A histidine that follows a proline and a glycine in a surface loop is the landmark of this site on a blue (type 1) copper domain-containing protein from Actinomycetota. The binder set against it is a helical miniprotein of 65 residues. Every structure and outcome below is a computed estimate, and none has been measured.

Target sequence: MQRSTKVTLAAVLFSSVLAACGGSSASESVVIPDTVGLEVHAVSGLKFDASSHTATAGDIEVAYVNEDSIRHTLVVVEGDTKVGSFELKVNKSGDVDLGTINLPAGNYVLLCTVPGHQNMKADLTVK

Starting binder sequence: SGFFKEIFKDLSVKKLEEVYQEVYQVMEMVKAEGTEDSKKEAAFYFQMLEEIEELIEEKMAEEAQ

The histidine is target H117, and the site around it consists of three loop segments: V43 to L46, D68 to R71, and V114 to Q118. On the binder's helix 2, Y20 hydrogen bonds to target H117, Q21 to the backbone of target G116, and Y24 to target G45 and D68. Helix 3 lies against target I70, R71, V114 and P115. All swaps are made in the binder, and each trial is compared with the current lead, initially the starting design.

## Trial 1: Positions 56 and 57

I56W/E57A weakens predicted affinity for the target. In the starting design, both of these helix 3 residues rest against target P115, whose ring offers a small nonpolar surface. The variant has no reliable placement on the target, so its contacts are unknown. Tryptophan may be too bulky, or alanine too short to reach the proline, and the paired swaps leave the cause open.

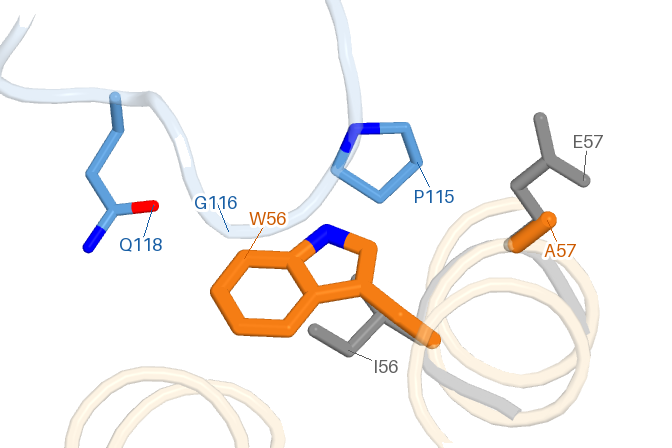
I56W/E57A is overlaid on the earlier pose near target P115, G116 and Q118, with old side chains in gray, new ones in orange and target residues in blue. Here and below, any dashes link polar atoms that lie close in one sampled model; some don't hold up in repeat predictions, and the text doesn't count them.

## Trial 2: Position 56

The I56Y variant shows poorer binding in the model. Here E57 stays, and only the isoleucine against target P115 changes, yet the complex is again uncertain. Aromatic rings often stack well on proline, but both tried at this position accompany a loss, suggesting that the space suits a compact aliphatic side chain.

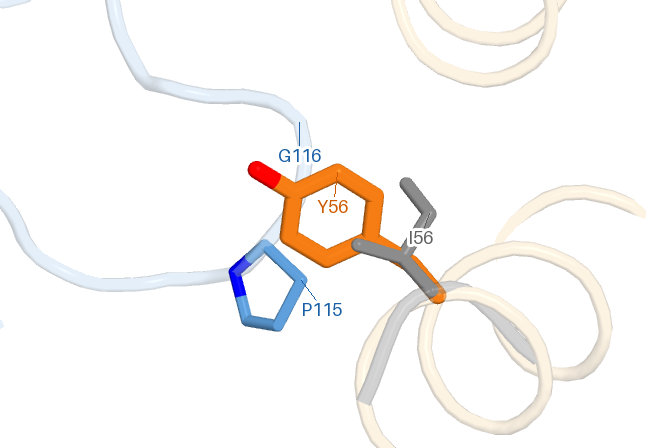
I56Y is overlaid on the earlier pose near target P115 and G116.

## Trial 3: Positions 17 and 53

E17R/E53F is predicted to strongly disfavor complex formation. Binder E17, on helix 2, lies against target Q118, while E53, on helix 3, forms a salt bridge with target R71 and touches V114. The swaps reverse one charge and remove the other, and no dependable pose emerges. Losing the salt bridge is a plausible cause, though the arginine may contribute.

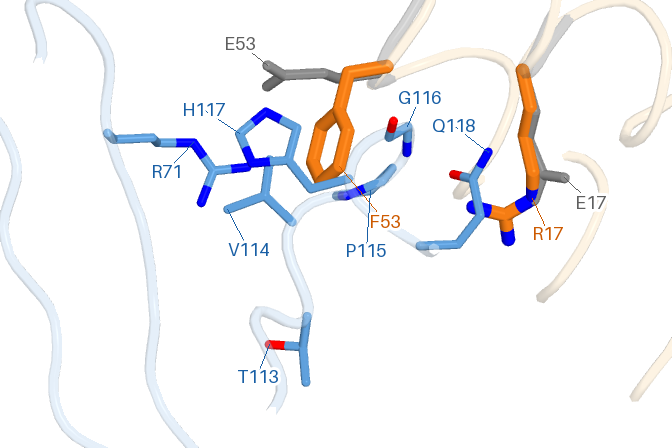
E17R/E53F is overlaid on the earlier pose beside target R71 and the loop from T113 to Q118.

## Trial 4: Position 53

E53F is evaluated alone, and its computed effect on binding is unfavorable. Phenylalanine could in principle cover target V114, but it cannot replace glutamate's charge pairing with R71, and the binder's position becomes uncertain. The loss is smaller than in trial 3, which suggests that E17R adds a penalty there. The starting design remains the current lead.

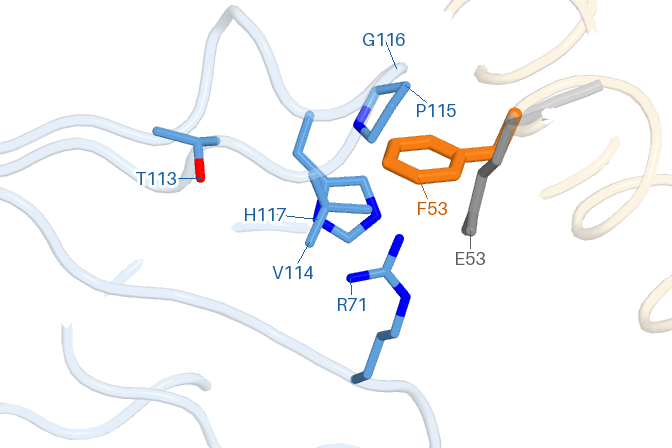
E53F is overlaid on the earlier pose near target R71, V114 and P115.

## Trial 5: Position 27

According to the structural model, M27H increases binding to the target. The methionine on helix 2 only grazes target I70, whereas the histidine lightly touches both I70 and S69. Nearby, binder K31 trades its hydrogen bond to S69 for simple packing. A polar ring may suit this partly polar edge, although such faint contacts do not fully explain the gain. M27H is carried forward.

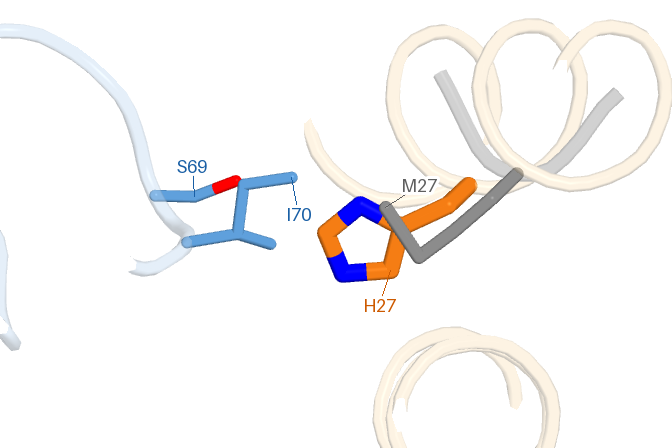
M27H is shown beside target S69 and I70.

## Trial 6: Positions 28 and 49

With E28R/L49I, predicted affinity falls far below that of the current lead. Binder E28, on helix 2, hydrogen bonds to target S44 and S69 but sits close to the like charge of D68. Binder L49, on helix 3, just brushes target I70. Arginine looks like a natural partner for D68, yet the variant cannot be placed with confidence, and either swap could be responsible.

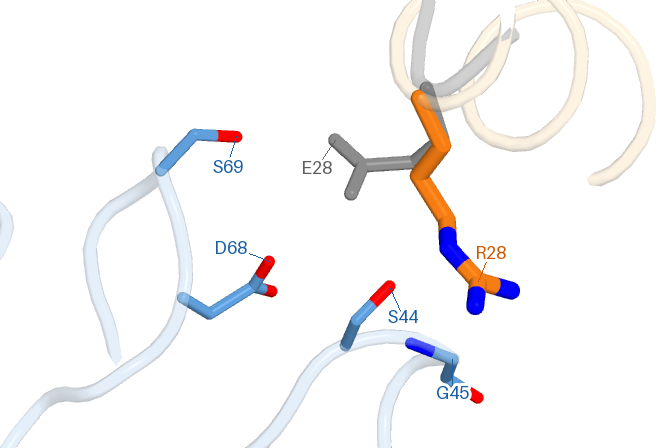
The E28R swap is overlaid on the earlier pose near target S44, G45, D68 and S69.

## Trial 7: Position 49

L49I alone sharply weakens predicted affinity, so it could account for the previous result by itself. Leucine's light touch on target I70 does little to explain why the pose becomes unreliable. Isoleucine branches closer to the backbone and is less favorable in a helix, so it may disturb the binder's own packing.

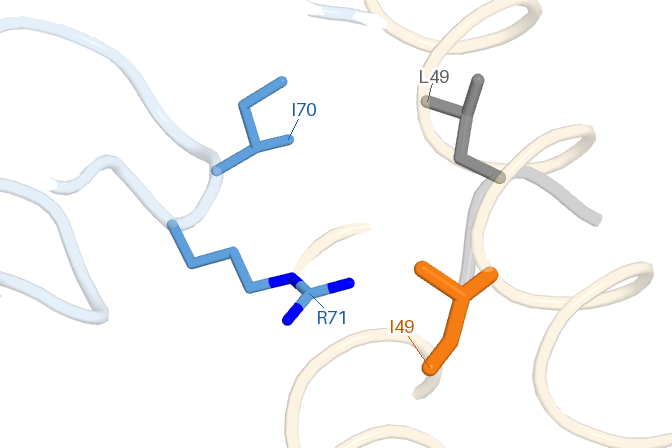
L49I is shown near target I70 and R71.

## Trial 8: Positions 28 and 57

The E28H/E57V variant shows much poorer predicted binding, with no trustworthy pose. Histidine removes the negative charge beside target D68 but may not reproduce glutamate's hydrogen bonds to S44 and S69. Binder E57 makes only marginal contact with target P115 in the current lead, though valine could strain its helix. The two effects cannot be separated.

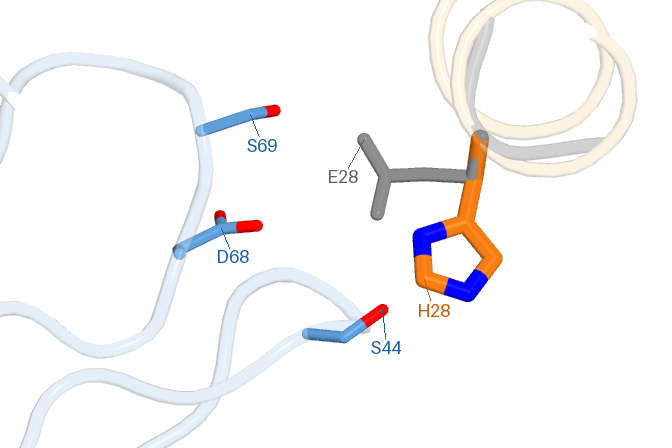
The E28H swap is overlaid on the earlier pose near target S44, D68 and S69.

## Trial 9: Position 17

E17Q is expected to favor complex formation. Glutamine lies against target Q118 just as glutamate does, keeping the shape while dropping the charge. With the contact unchanged, the reason is an inference: a neutral amide may sit more comfortably beside another amide than a charged group does, which also fits the apparent cost of arginine in trial 3. E17Q joins M27H in the current lead.

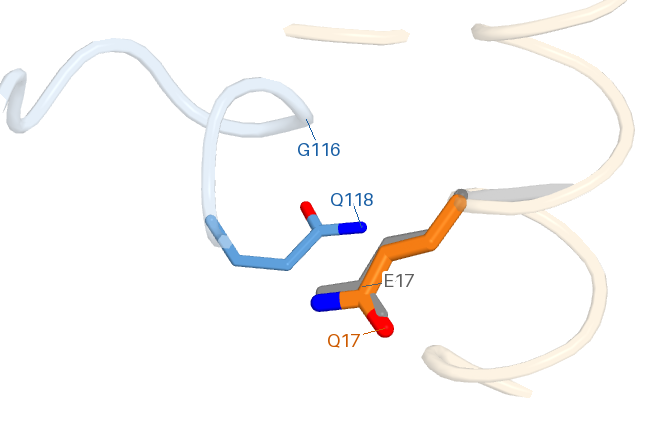
E17Q is shown near target G116 and Q118.

## Trial 10: Position 28

E28R is evaluated alone, and the prediction is strongly unfavorable. The arginine keeps the hydrogen bond to target S44, loses the one to S69 and forms no salt bridge with D68. The binder shifts, and its H27 now bonds to S69. In these surroundings the longer side chain apparently cannot take advantage of the nearby opposite charge.

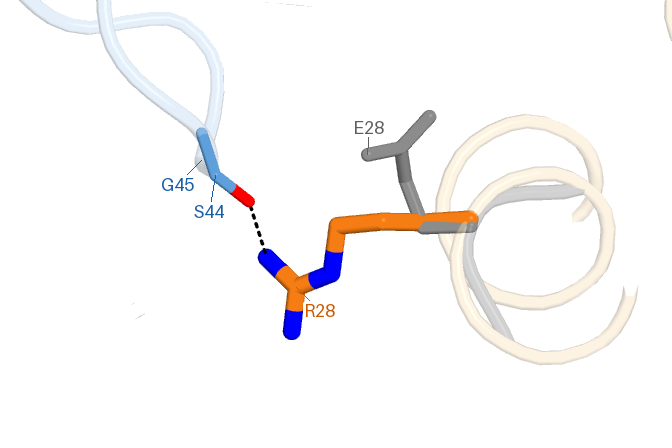
E28R is shown near target S44 and G45, with the old binder overlaid on the new pose.

## Trial 11: Position 24

In the structural model, Y24F greatly decreases binding. Binder Y24, on helix 2, nestles against target G45, L46, D68 and I70, hydrogen bonding to the G45 backbone and to D68. Phenylalanine lacks only the hydroxyl, yet the model no longer settles on a pose. That hydroxyl probably fixes the ring between the two target loops.

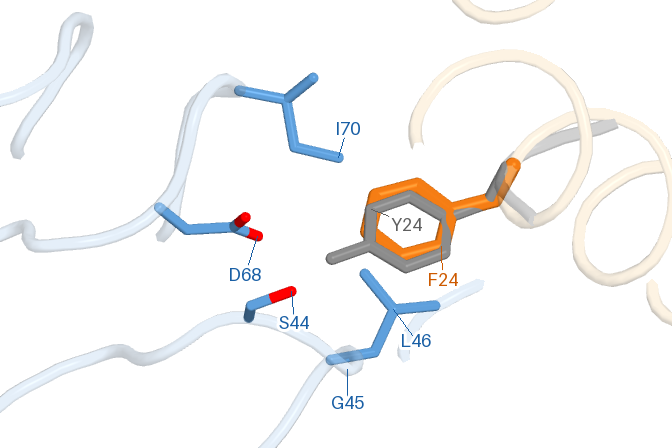
Y24F is overlaid on the earlier pose among target G45, L46, D68 and I70.

## Trial 12: Position 49

With L49M, computed affinity decreases relative to the current lead. Methionine packs against target I70 more fully than leucine does, but the binder shifts, so the added contact may come at the expense of fit elsewhere. Together with L49I, this suggests that leucine's particular shape helps seat helix 3.

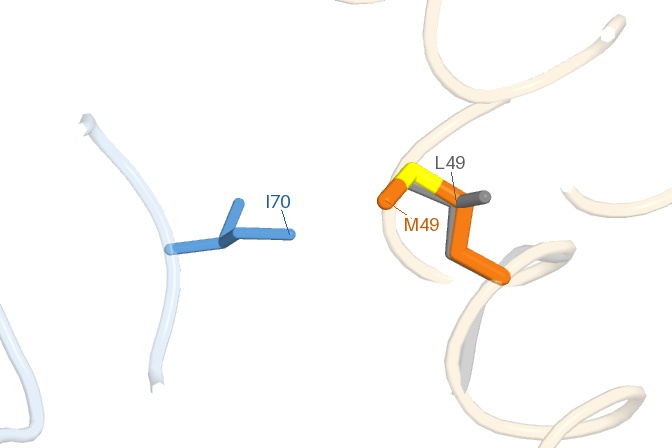
L49M is shown beside target I70, with the old binder overlaid on the new pose.

## Trial 13: Position 37

D37E improves predicted affinity for the target. Neither side chain at this helix 3 position makes a lasting contact with the target, so the interface offers no explanation. Glutamate generally favors a helix more than aspartate does and may steady the binder's fold. The swap is carried forward.

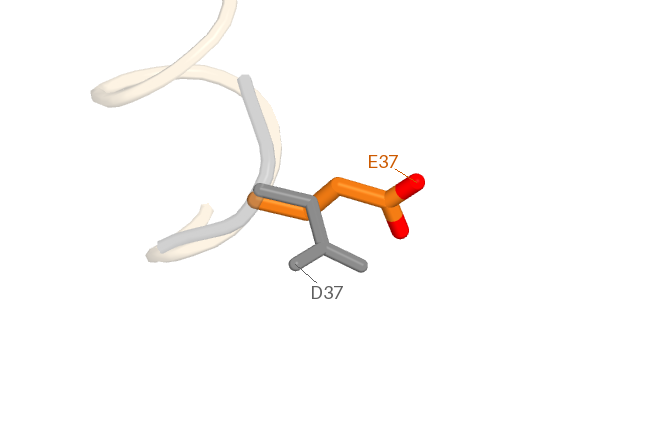
D37E is shown with no target residue close enough to be drawn.

## Trial 14: Position 24

The Y24L variant shows far poorer binding in the model, and its placement is uncertain. Leucine remains hydrophobic enough for target L46 and I70, but it has neither tyrosine's reach nor its hydroxyl for the bonds to G45 and D68. As with Y24F, nonpolar packing alone appears insufficient.

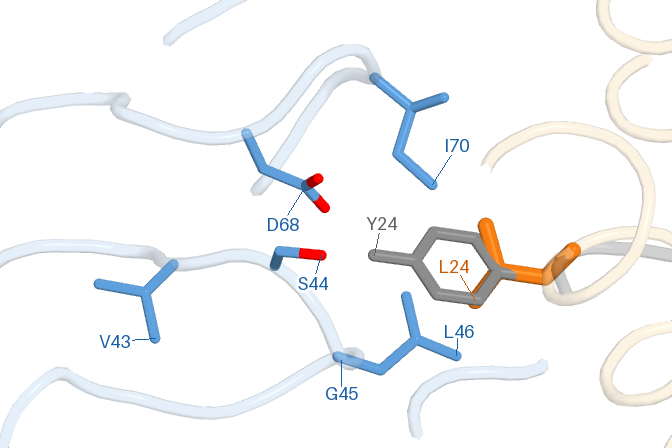
Y24L is overlaid on the earlier pose among target G45, L46, D68 and I70.

## Trial 15: Positions 31 and 46

K31Y/F46H is predicted to favor complex formation. On helix 2, tyrosine takes over lysine's packing against target S69. On helix 3, histidine touches target I70 more lightly than phenylalanine does, and the pose shifts. The gain may come from this reseating, since neither residue adds a contact. Neither swap can be credited alone, and both enter the current lead.

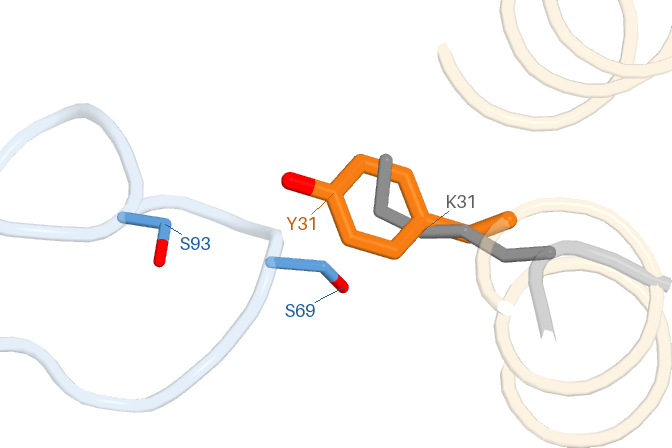
The K31Y swap is shown near target S69 and S93.

## Trial 16: Positions 28 and 31

E28R/Y31L is evaluated next, and its predicted effect on binding is favorable. The binder shifts again, and R28 holds both hydrogen bonds, to target S44 and S69, while turning the repulsion from D68 into a salt bridge. Binder L31 only skims S69, where tyrosine packs against it.

The contrast with trial 10 suggests that arginine depends on its surroundings. Leucine, one helical turn away, may give it room, but D37E and F46H have also arrived since then, so the enabling change is not isolated. Both swaps are kept.

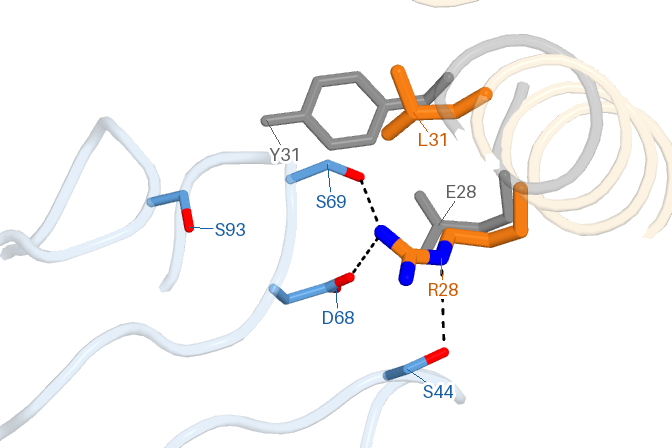
E28R/Y31L is shown near target S44, D68, S69 and S93.

## The resulting design

The best design overall carries E17Q/M27H/E28R/K31L/D37E/F46H. Its predicted binding is far better than that of the starting design, and its interface is modelled with confidence.

Final binder sequence: SGFFKEIFKDLSVKKLQEVYQEVYQVHRMVLAEGTEESKKEAAFYHQMLEEIEELIEEKMAEEAQ

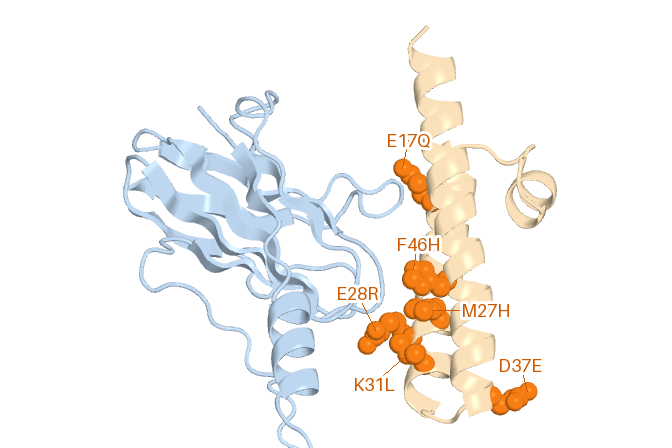
The whole final complex shows the target in pale blue and the binder in pale orange, with side chains that differ from the start as orange spheres.

## What the target wants

The predictions favor a tyrosine at binder position 24, packing on target L46 and I70 while bonding to G45 and D68. Binder Y20 covers target L46, G116 and H117 and bonds to the histidine, although no swap tests it. On helix 3, the model prefers glutamate at 53 to pair with target R71, compact isoleucine at 56 against P115, and leucine at 49 near I70.

Around this core, it favors neutral glutamine at binder position 17 beside target Q118, and histidine at 27, which finally bonds to S69. Arginine at 28 can engage target S44, S69 and D68 together, but is favored only in the design that also has L31, H46 against target I70, and E37 away from the interface.

The predictions argue against removing the hydroxyl at 24, placing aromatic rings at 53 or 56, and exchanging leucine 49 for isoleucine or methionine. They also warn against adding a complementary charge unless the surrounding pose lets it reach its partner.